# Editing a minibinder against a Butyrivibrio phosphoesterase

The target was a calcineurin-like phosphoesterase superfamily protein from an unclassified Butyrivibrio.

Target sequence: MIYYIADCHFYHSALNEKMDKRGFSSCEEMNEYMIEKWNSKVTNADRVVILGDLSLGTVEQTNDLIHRLKGKLCLIVGNHDKYLSKPGFDLDRFEWIDNYREIVDSQKKVICCHYPMPFYEGQYRKRHNGDPKTYMMYGHVHETRDEQLMQKIIGLIRETPYFPIGSEHESTIPCNMINCFCKRSDYTPLSLFEWMHLNE

Starting binder sequence: MDLRERVREAVVAFFAAKGLDPDKVDWDIKSMEKLDNGDTEVTVYYDLGLQLPAGEAASSSPDNPAYMLIVRVSGDDVSISEYRLR

The two are predicted to dock like this:
Amino acid sequence: MIYYIADCHFYHSALNEKMDKRGFSSCEEMNEYMIEKWNSKVTNADRVVILGDLSLGTVEQTNDLIHRLKGKLCLIVGNHDKYLSKPGFDLDRFEWIDNYREIVDSQKKVICCHYPMPFYEGQYRKRHNGDPKTYMMYGHVHETRDEQLMQKIIGLIRETPYFPIGSEHESTIPCNMINCFCKRSDYTPLSLFEWMHLNE
Amino acid sequence: MDLRERVREAVVAFFAAKGLDPDKVDWDIKSMEKLDNGDTEVTVYYDLGLQLPAGEAASSSPDNPAYMLIVRVSGDDVSISEYRLR
């Protein structure tokens, strides 16, 4: 199974208390809760695509973390993943590390980037039944004002009329974006299908 | 039936003749140009990345060939020529 999660921010006390207001009594409690939720869902046979901002910890703390997390780890680099460039970090724990990746999941294309991309490769492609062939998975904006603005942008795109090439019938622009912010899934990595249906 | 739907039906039939399920092919109409003689020339791109195993790189795989179809619409006739891009 492939799972997706973003913005865990392991070892980030200020994020727990002030920025995300996650409600843990300590950073240690937050870290342990998130590891438990991850490991109760993910097996070592599964793959997890981390959409950035995994850890604010030291190299030692982050090395310990990535060996405690189950699964084959894949990392899309976020703006806080500073441990990647430091001596002694175990890069080999990751199956791959990239700034951007297009992957196959359940015969769909998944556009993986830390940042939201409201116009993405394969955006207009659909199955015969009208289902999307491509999804854009992102993080970075958590549940801030910027995410609220992103949802308005997605709404505007989805309301925008256009004529597909060679068509006399008006359509609207598809925009199938998913914010994989870990708080939304109760710190649990979720499959593409679970992310698609999280608010149903 | 509009021109887009005629092209789509022809491309779907082309995929079927190759044993390909159009819902599992990553394809798109890229352009449509009316020629001086009244024919329409349509460019379609496709690749087979969606048929790779889950977790594989969809569009960056060296084993995922890409193709261009030139679809020529002339009155009621539709013809397709295939070219390999990579």

Every structure and every effect on binding described here was predicted computationally rather than measured.

## Round 1: D to E at position 26, L to V at position 50

This pair was predicted to diminish binding relative to the starting design, and it was dropped. The binder's D26, on its first strand, had formed salt bridges with the target's K109 and R125. L50, in a binder loop, had rested against the target's Q107, K108 and K109. The edits kept the charge of one and the hydrophobicity of the other, but the variant could not be placed reliably, hinting that side-chain length mattered.

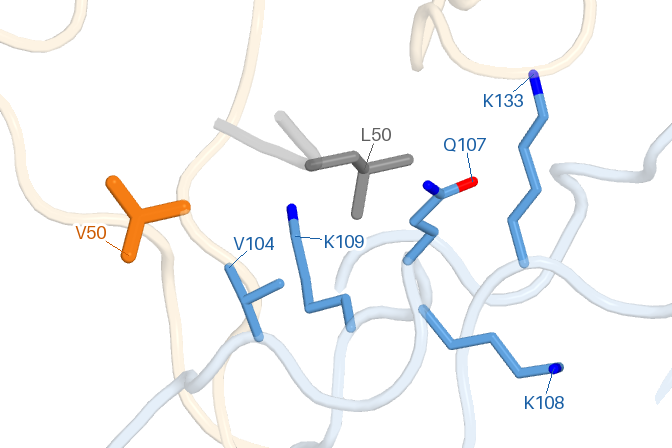
L to V at position 50, overlaid on the earlier pose near Q107, K108 and K109, with the old side chain gray, the new one orange and target residues blue. Throughout, dashed lines are the polar contacts of just the one model drawn; the description keeps to bonds found in a majority of the models.

## Round 2: R to Y at position 4, A to V at position 16

Predicted binding was weaker, so the starting design stayed. R4, in the binder's first helix, had lain along the target loop from P164 to S167 and hydrogen-bonded to the backbone of I165. A16, in the same helix, had no consistent contact. The variant's placement was uncertain, but a rigid aromatic ring may have been a poor substitute for arginine's flexible reach.

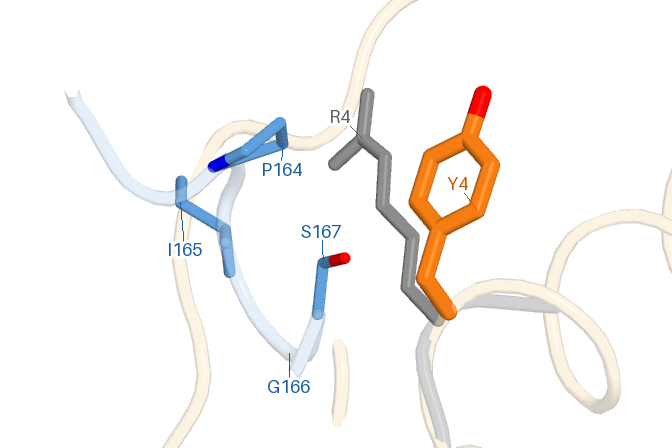
R to Y at position 4, overlaid on the earlier pose beside target residues P164 to S167.

## Round 3: K to L at position 24, S to Y at position 31

Together, these edits were predicted to boost binding, and the variant became the best design so far. In its binder loop, L24 leaned on the target's Q107 just as lysine had. Y31, on the first strand, only grazed the target's I165, like the serine before it. Elsewhere, the binder's L50 gained contact with the target's K133. Removing a positive charge near a basic stretch of the target may have helped, though neither edit was tested alone.

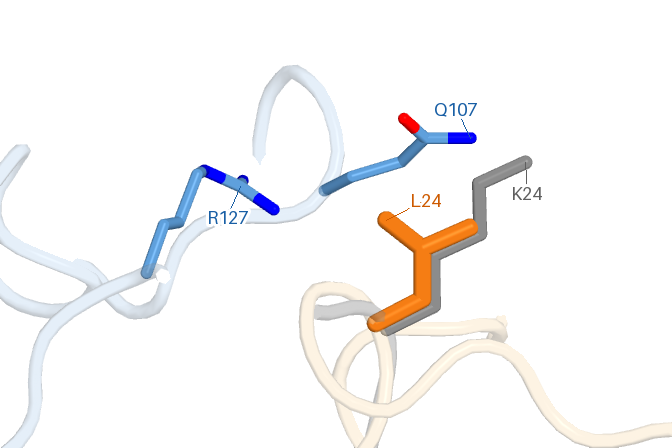
K to L at position 24, with the target's Q107 and R127.

## Round 4: D to T at position 26, D to P at position 28

Predicted binding was much weaker than for the best design so far, and the edits were discarded. Both aspartates had formed salt bridges from the binder's first strand to the target's R125, with D26 also reaching K109. No dependable complex emerged without them. Losing both charges was a plausible cause, and proline also tends to disrupt strands.

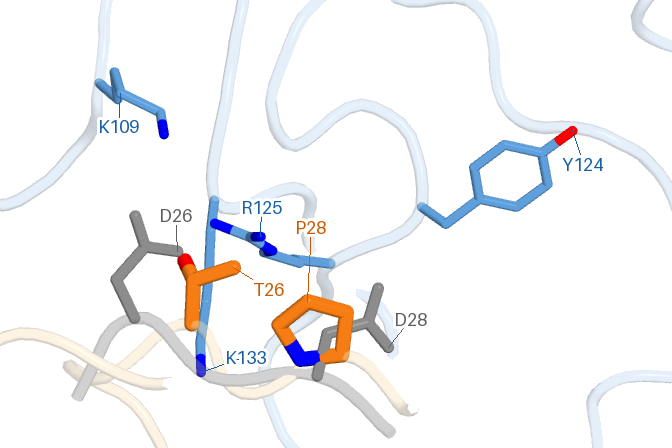
D to T at position 26 and D to P at position 28, overlaid on the earlier pose near the target's K109 and R125.

## Round 5: L to H at position 52, E to D at position 56

These loop edits were predicted to diminish binding sharply and were not kept. The binder's L52 had packed against the target's V104, while E56 had made a backbone-to-backbone hydrogen bond with that same residue. The new binding arrangement was unresolved. Histidine may have suited the valine less than hydrophobic leucine did, and aspartate could have shifted the loop's preferred shape.

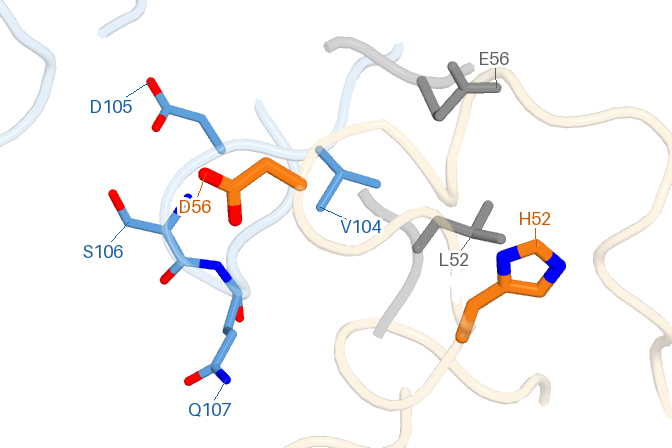
L to H at position 52 and E to D at position 56, overlaid on the earlier pose near target residues V104 to Q107.

## Round 6: L to Q at position 24, L to A at position 50

The variant had far weaker predicted binding and was set aside. Both binder leucines had touched the target's Q107, and L50 had also met K108, K109 and K133. Lysines have long hydrocarbon stems that a leucine can nestle against. Alanine probably offered them too little surface, although the doubtful pose left the role of each edit open.

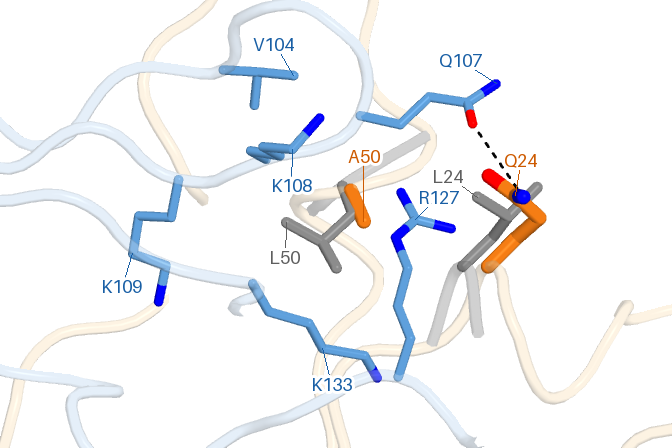
L to Q at position 24 and L to A at position 50, with the target's Q107, K108, K109 and K133.

## Round 7: D to R at position 26, A to P at position 58

A large drop in predicted binding ruled this pair out, and the variant found no convincing position on the target. Arginine put a positive charge where the binder's D26 had paired with the target's K109 and R125, inviting repulsion. A58, in a binder loop, had touched the target's E102 and K109 and hydrogen-bonded to E102 backbone to backbone. Proline lacks an amide hydrogen and restricts the chain, so it may have upset that pairing.

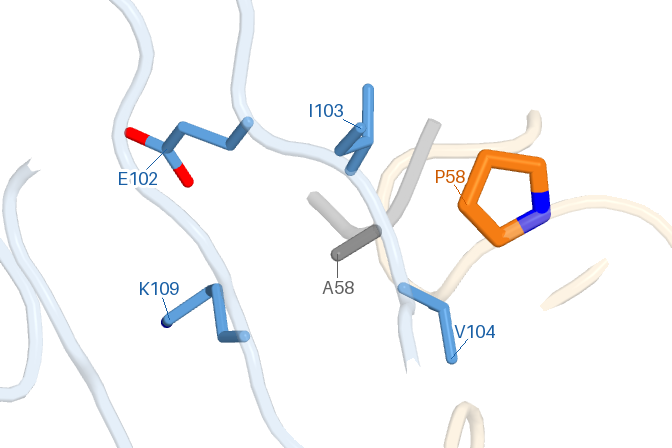
A to P at position 58, overlaid on the earlier pose beside the target's E102, I103 and K109.

## Round 8: R to A at position 4, D to N at position 26

Binding was predicted to be much weaker, and neither edit was retained. The binder's A4 kept the backbone hydrogen bond to the target's G166 and still touched G166 and S167. Gone were arginine's packing against P164 and I165 and its hydrogen bond to I165.

N26 still rested on the target's R125 but, being neutral, lost the salt bridges to R125 and K109. The binder's S59 also lost its hydrogen bond to the target's E102. The pattern suggested a need for reach at position 4 and charge at position 26.

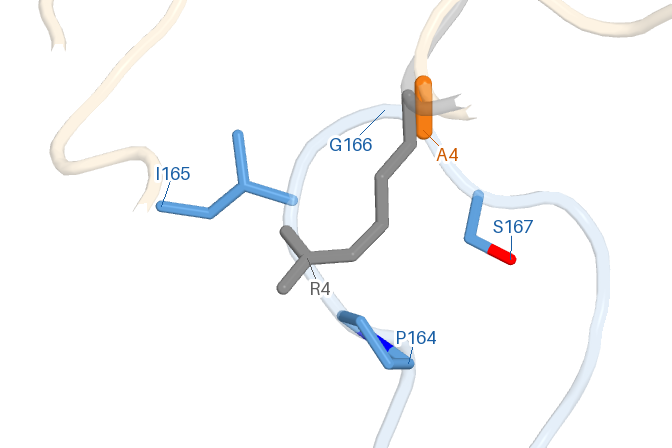
R to A at position 4, beside target residues P164 to S167.

## Round 9: W to F at position 27, L to Y at position 50

Predicted binding fell steeply, leaving the best design so far unchanged. W27, on the binder's first strand, had only brushed the target's R125 and K133, whereas L50 had sat against Q107, K108, K109 and K133. The model gave no trustworthy pose. Tyrosine may have fitted poorly in leucine's place, or the smaller ring at position 27 may have unsettled the binder itself.

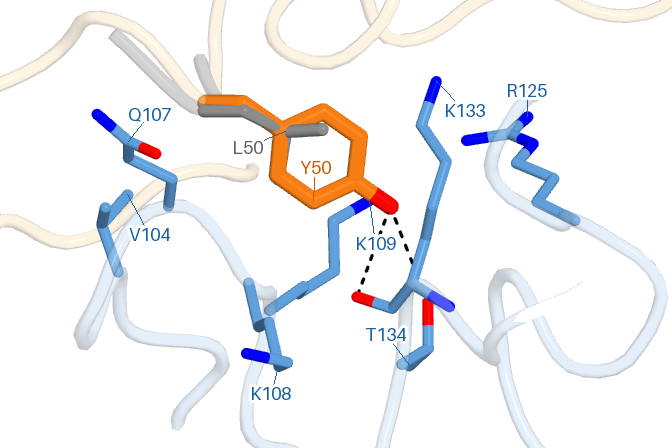
L to Y at position 50, with the target's Q107, K108, K109 and K133.

## Round 10: D to E at position 2, L to Q at position 50

This combination was predicted to diminish binding greatly and was abandoned. D2, near the binder's N terminus, had touched the target's S167 and E168 and hydrogen-bonded to the E168 backbone, despite their like charges. Glutamate lengthened that side chain, while glutamine put a polar amide where L50 had packed among the target's lysines. Either could have contributed, since the new contacts could not be established.

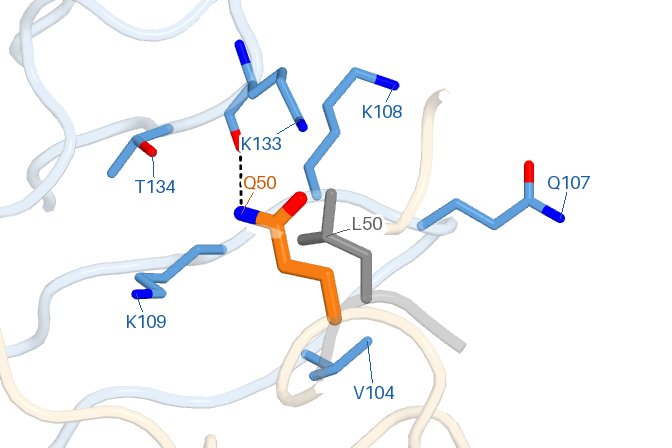
L to Q at position 50, near the target's Q107, K108, K109 and K133.

## Round 11: R to L at position 4, L to R at position 52

Exchanging these residues made predicted binding far weaker, so the swap was rejected. Leucine could not supply the side-chain hydrogen bonding available to the binder's R4 beside the target's I165. Arginine at position 52, in turn, put a charge where leucine had met the target's hydrophobic V104. Both explanations were inferences, as the complex was too uncertain to interpret.

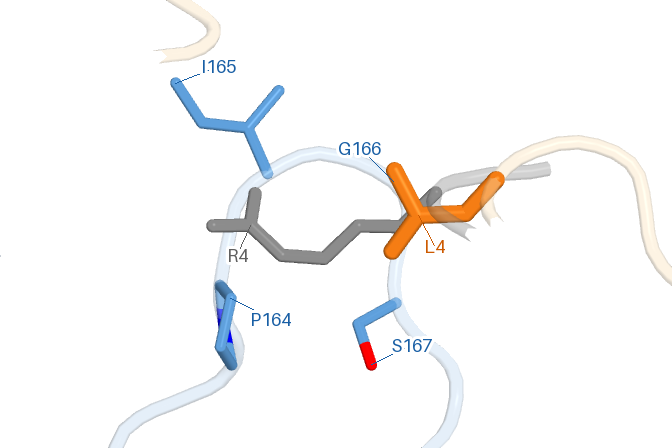
R to L at position 4, with the target's P164, I165, G166 and S167.

## Round 12: M to E at position 32, L to Y at position 50

The prediction was for much weaker binding, and the pair was dropped. M32, on the binder's first strand, had covered the target's I165 and G166, which offered glutamate no charged partner. As in round 9, a variant carrying Y50 could not be docked with confidence. That repetition cast suspicion on tyrosine without clearing the other edit.

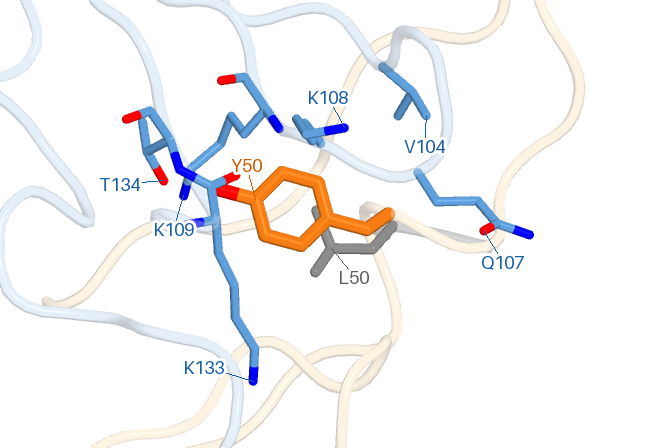
L to Y at position 50, overlaid on the earlier pose near the target's Q107, K108, K109 and K133.

## Round 13: L to K at position 3, L to S at position 50

These edits were predicted to diminish binding substantially and went no further. L3, in the binder's first helix, had made only glancing contact with the target's G166. Small, polar serine seemed unlikely to replace L50's packing against the target's Q107 and nearby lysines, though no reliable structure was available to confirm this.

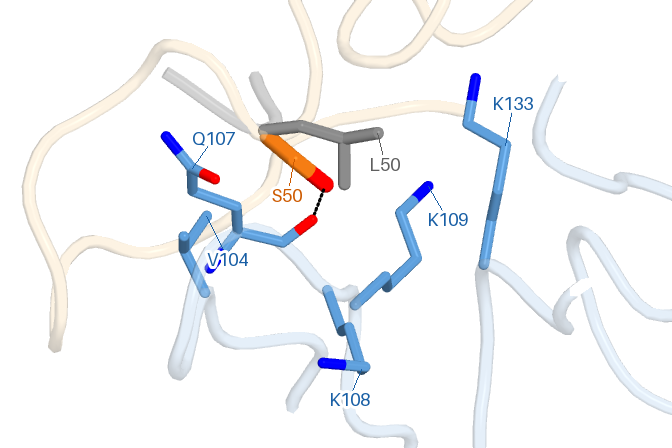
L to S at position 50, beside the target's Q107, K108, K109 and K133.

## Round 14: L to V at position 50, A to E at position 57

Predicted binding was far weaker, and the best design so far stood. The binder's V50 still touched the target's Q107 and K108 but no longer reached K109 or K133. In the same binder loop, alanine at position 57 had skimmed the target's E102, and glutamate merely skimmed R101, E102 and I103.

Contacts also vanished elsewhere: the binder's D2 and A58 stopped packing against the target's S167 and E102, respectively, and P22 lost its backbone hydrogen bond to K133. The shorter valine may have loosened the wider fit, with glutamate possibly contributing.

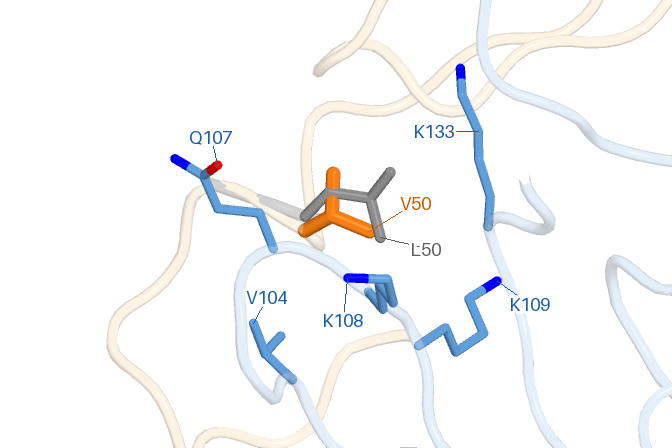
L to V at position 50, shown with the target's Q107, K108, K109 and K133.

## Round 15: R to K at position 4, D to G at position 28

A marked weakening of predicted binding eliminated this variant, whose placement was also unclear. Lysine preserved the charge of the binder's R4 but lacked the flat guanidinium group that may have suited the target loop around I165. Glycine removed D28's salt bridge to the target's R125 and could have made the strand more flexible.

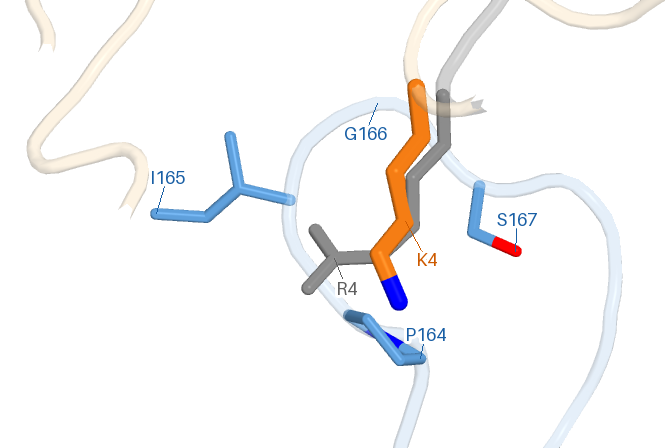
R to K at position 4, alongside target residues P164 to S167.

## Round 16: A to V at position 57, M to K at position 68

Predicted binding was stronger, making this the best design so far. Where alanine had only skimmed the target's E102, the binder's V57 packed against R101, although neighboring A58 lost its packing against E102. Position 68, on the binder's third strand, had no lasting target contact before or after. Valine's extra hydrophobic surface against the arginine was the visible explanation, but an indirect effect of K68 remained possible.

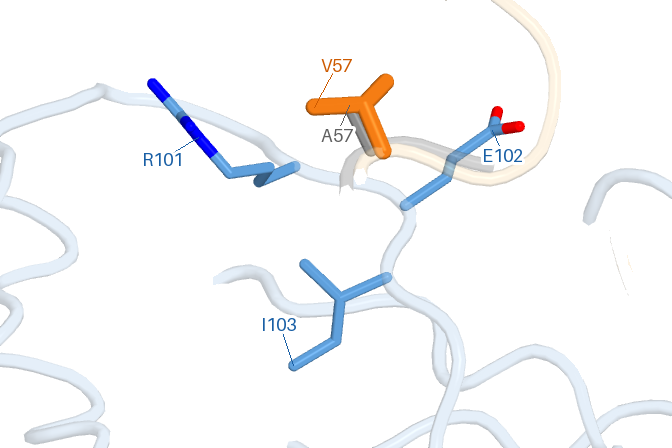
A to V at position 57, with the target's R101, E102 and I103.

## Round 17: R to E at position 8, A to D at position 54

The pair was predicted to boost binding and was carried forward. In its binder loop, A54 had only lightly touched the target's I2, R47, V104 and D105. D54 packed against D105 and hydrogen-bonded to the backbone of S106, which may have outweighed having two acidic side chains close together. Position 8, in the first helix, stayed out of steady contact, so the contacts could not explain any contribution from its charge reversal.

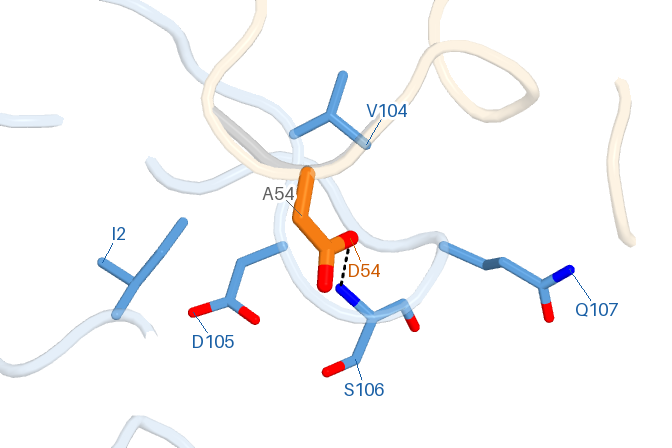
A to D at position 54, near the target's V104, D105 and S106.

## Round 18: P to K at position 53, A to V at position 58

Against the updated best design so far, predicted binding was much weaker, and both edits were discarded. The binder's P53 had scarcely met the target's V104, but its ring may have held the loop in shape. A58 had fitted against the target's E102, I103 and K109, with a backbone hydrogen bond to E102. Valine may have crowded that spot, though the variant yielded no credible pose to check.

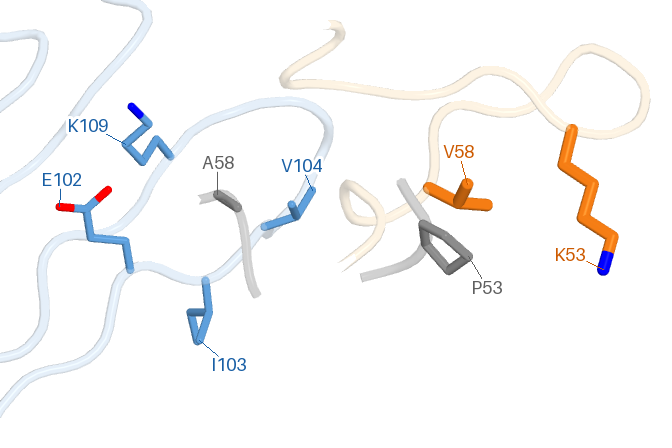
P to K at position 53 and A to V at position 58, overlaid on the earlier pose near the target's E102, I103, V104 and K109.

## The final design

The best design overall came from round 17, with a confidently modelled interface and far stronger predicted binding than the start. It carried R to E at position 8, K to L at position 24, S to Y at position 31, A to D at position 54, A to V at position 57 and M to K at position 68.

Final binder sequence: MDLRERVEEAVVAFFAAKGLDPDLVDWDIKYMEKLDNGDTEVTVYYDLGLQLPDGEVASSSPDNPAYKLIVRVSGDDVSISEYRLR

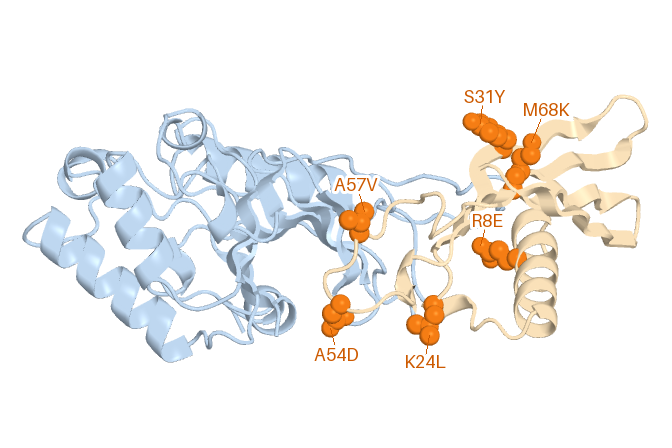
The whole final complex, with the target pale blue, the binder pale orange and side chains that differ from the start as orange spheres.

## What this target wants from a binder

Because the edits came in pairs, individual preferences remained inferences. The predictions favored keeping the binder's R4 along the target's P164 to S167 loop, with hydrophobic M32 against I165 and G166. They favored aspartates at positions 26 and 28 facing the target's R125, with D26 also pairing with K109. Leucine was preferred at position 50, against the target's Q107, K108, K109 and K133, where smaller, polar and aromatic replacements all accompanied weaker predicted binding.

Along the target strand from R101 to V104, the predictions favored backbone hydrogen bonds from binder positions 55, 56 and 58, with leucine at 52 and a small alanine at 58. The predicted gains came with edits around these anchors, including L24 against the target's Q107, D54 bonding to the S106 backbone and V57 against R101. The changes to avoid, on these predictions, were removing the acidic charges, introducing proline at 28 or 58, and replacing R4, D26 or L50, even with close chemical relatives.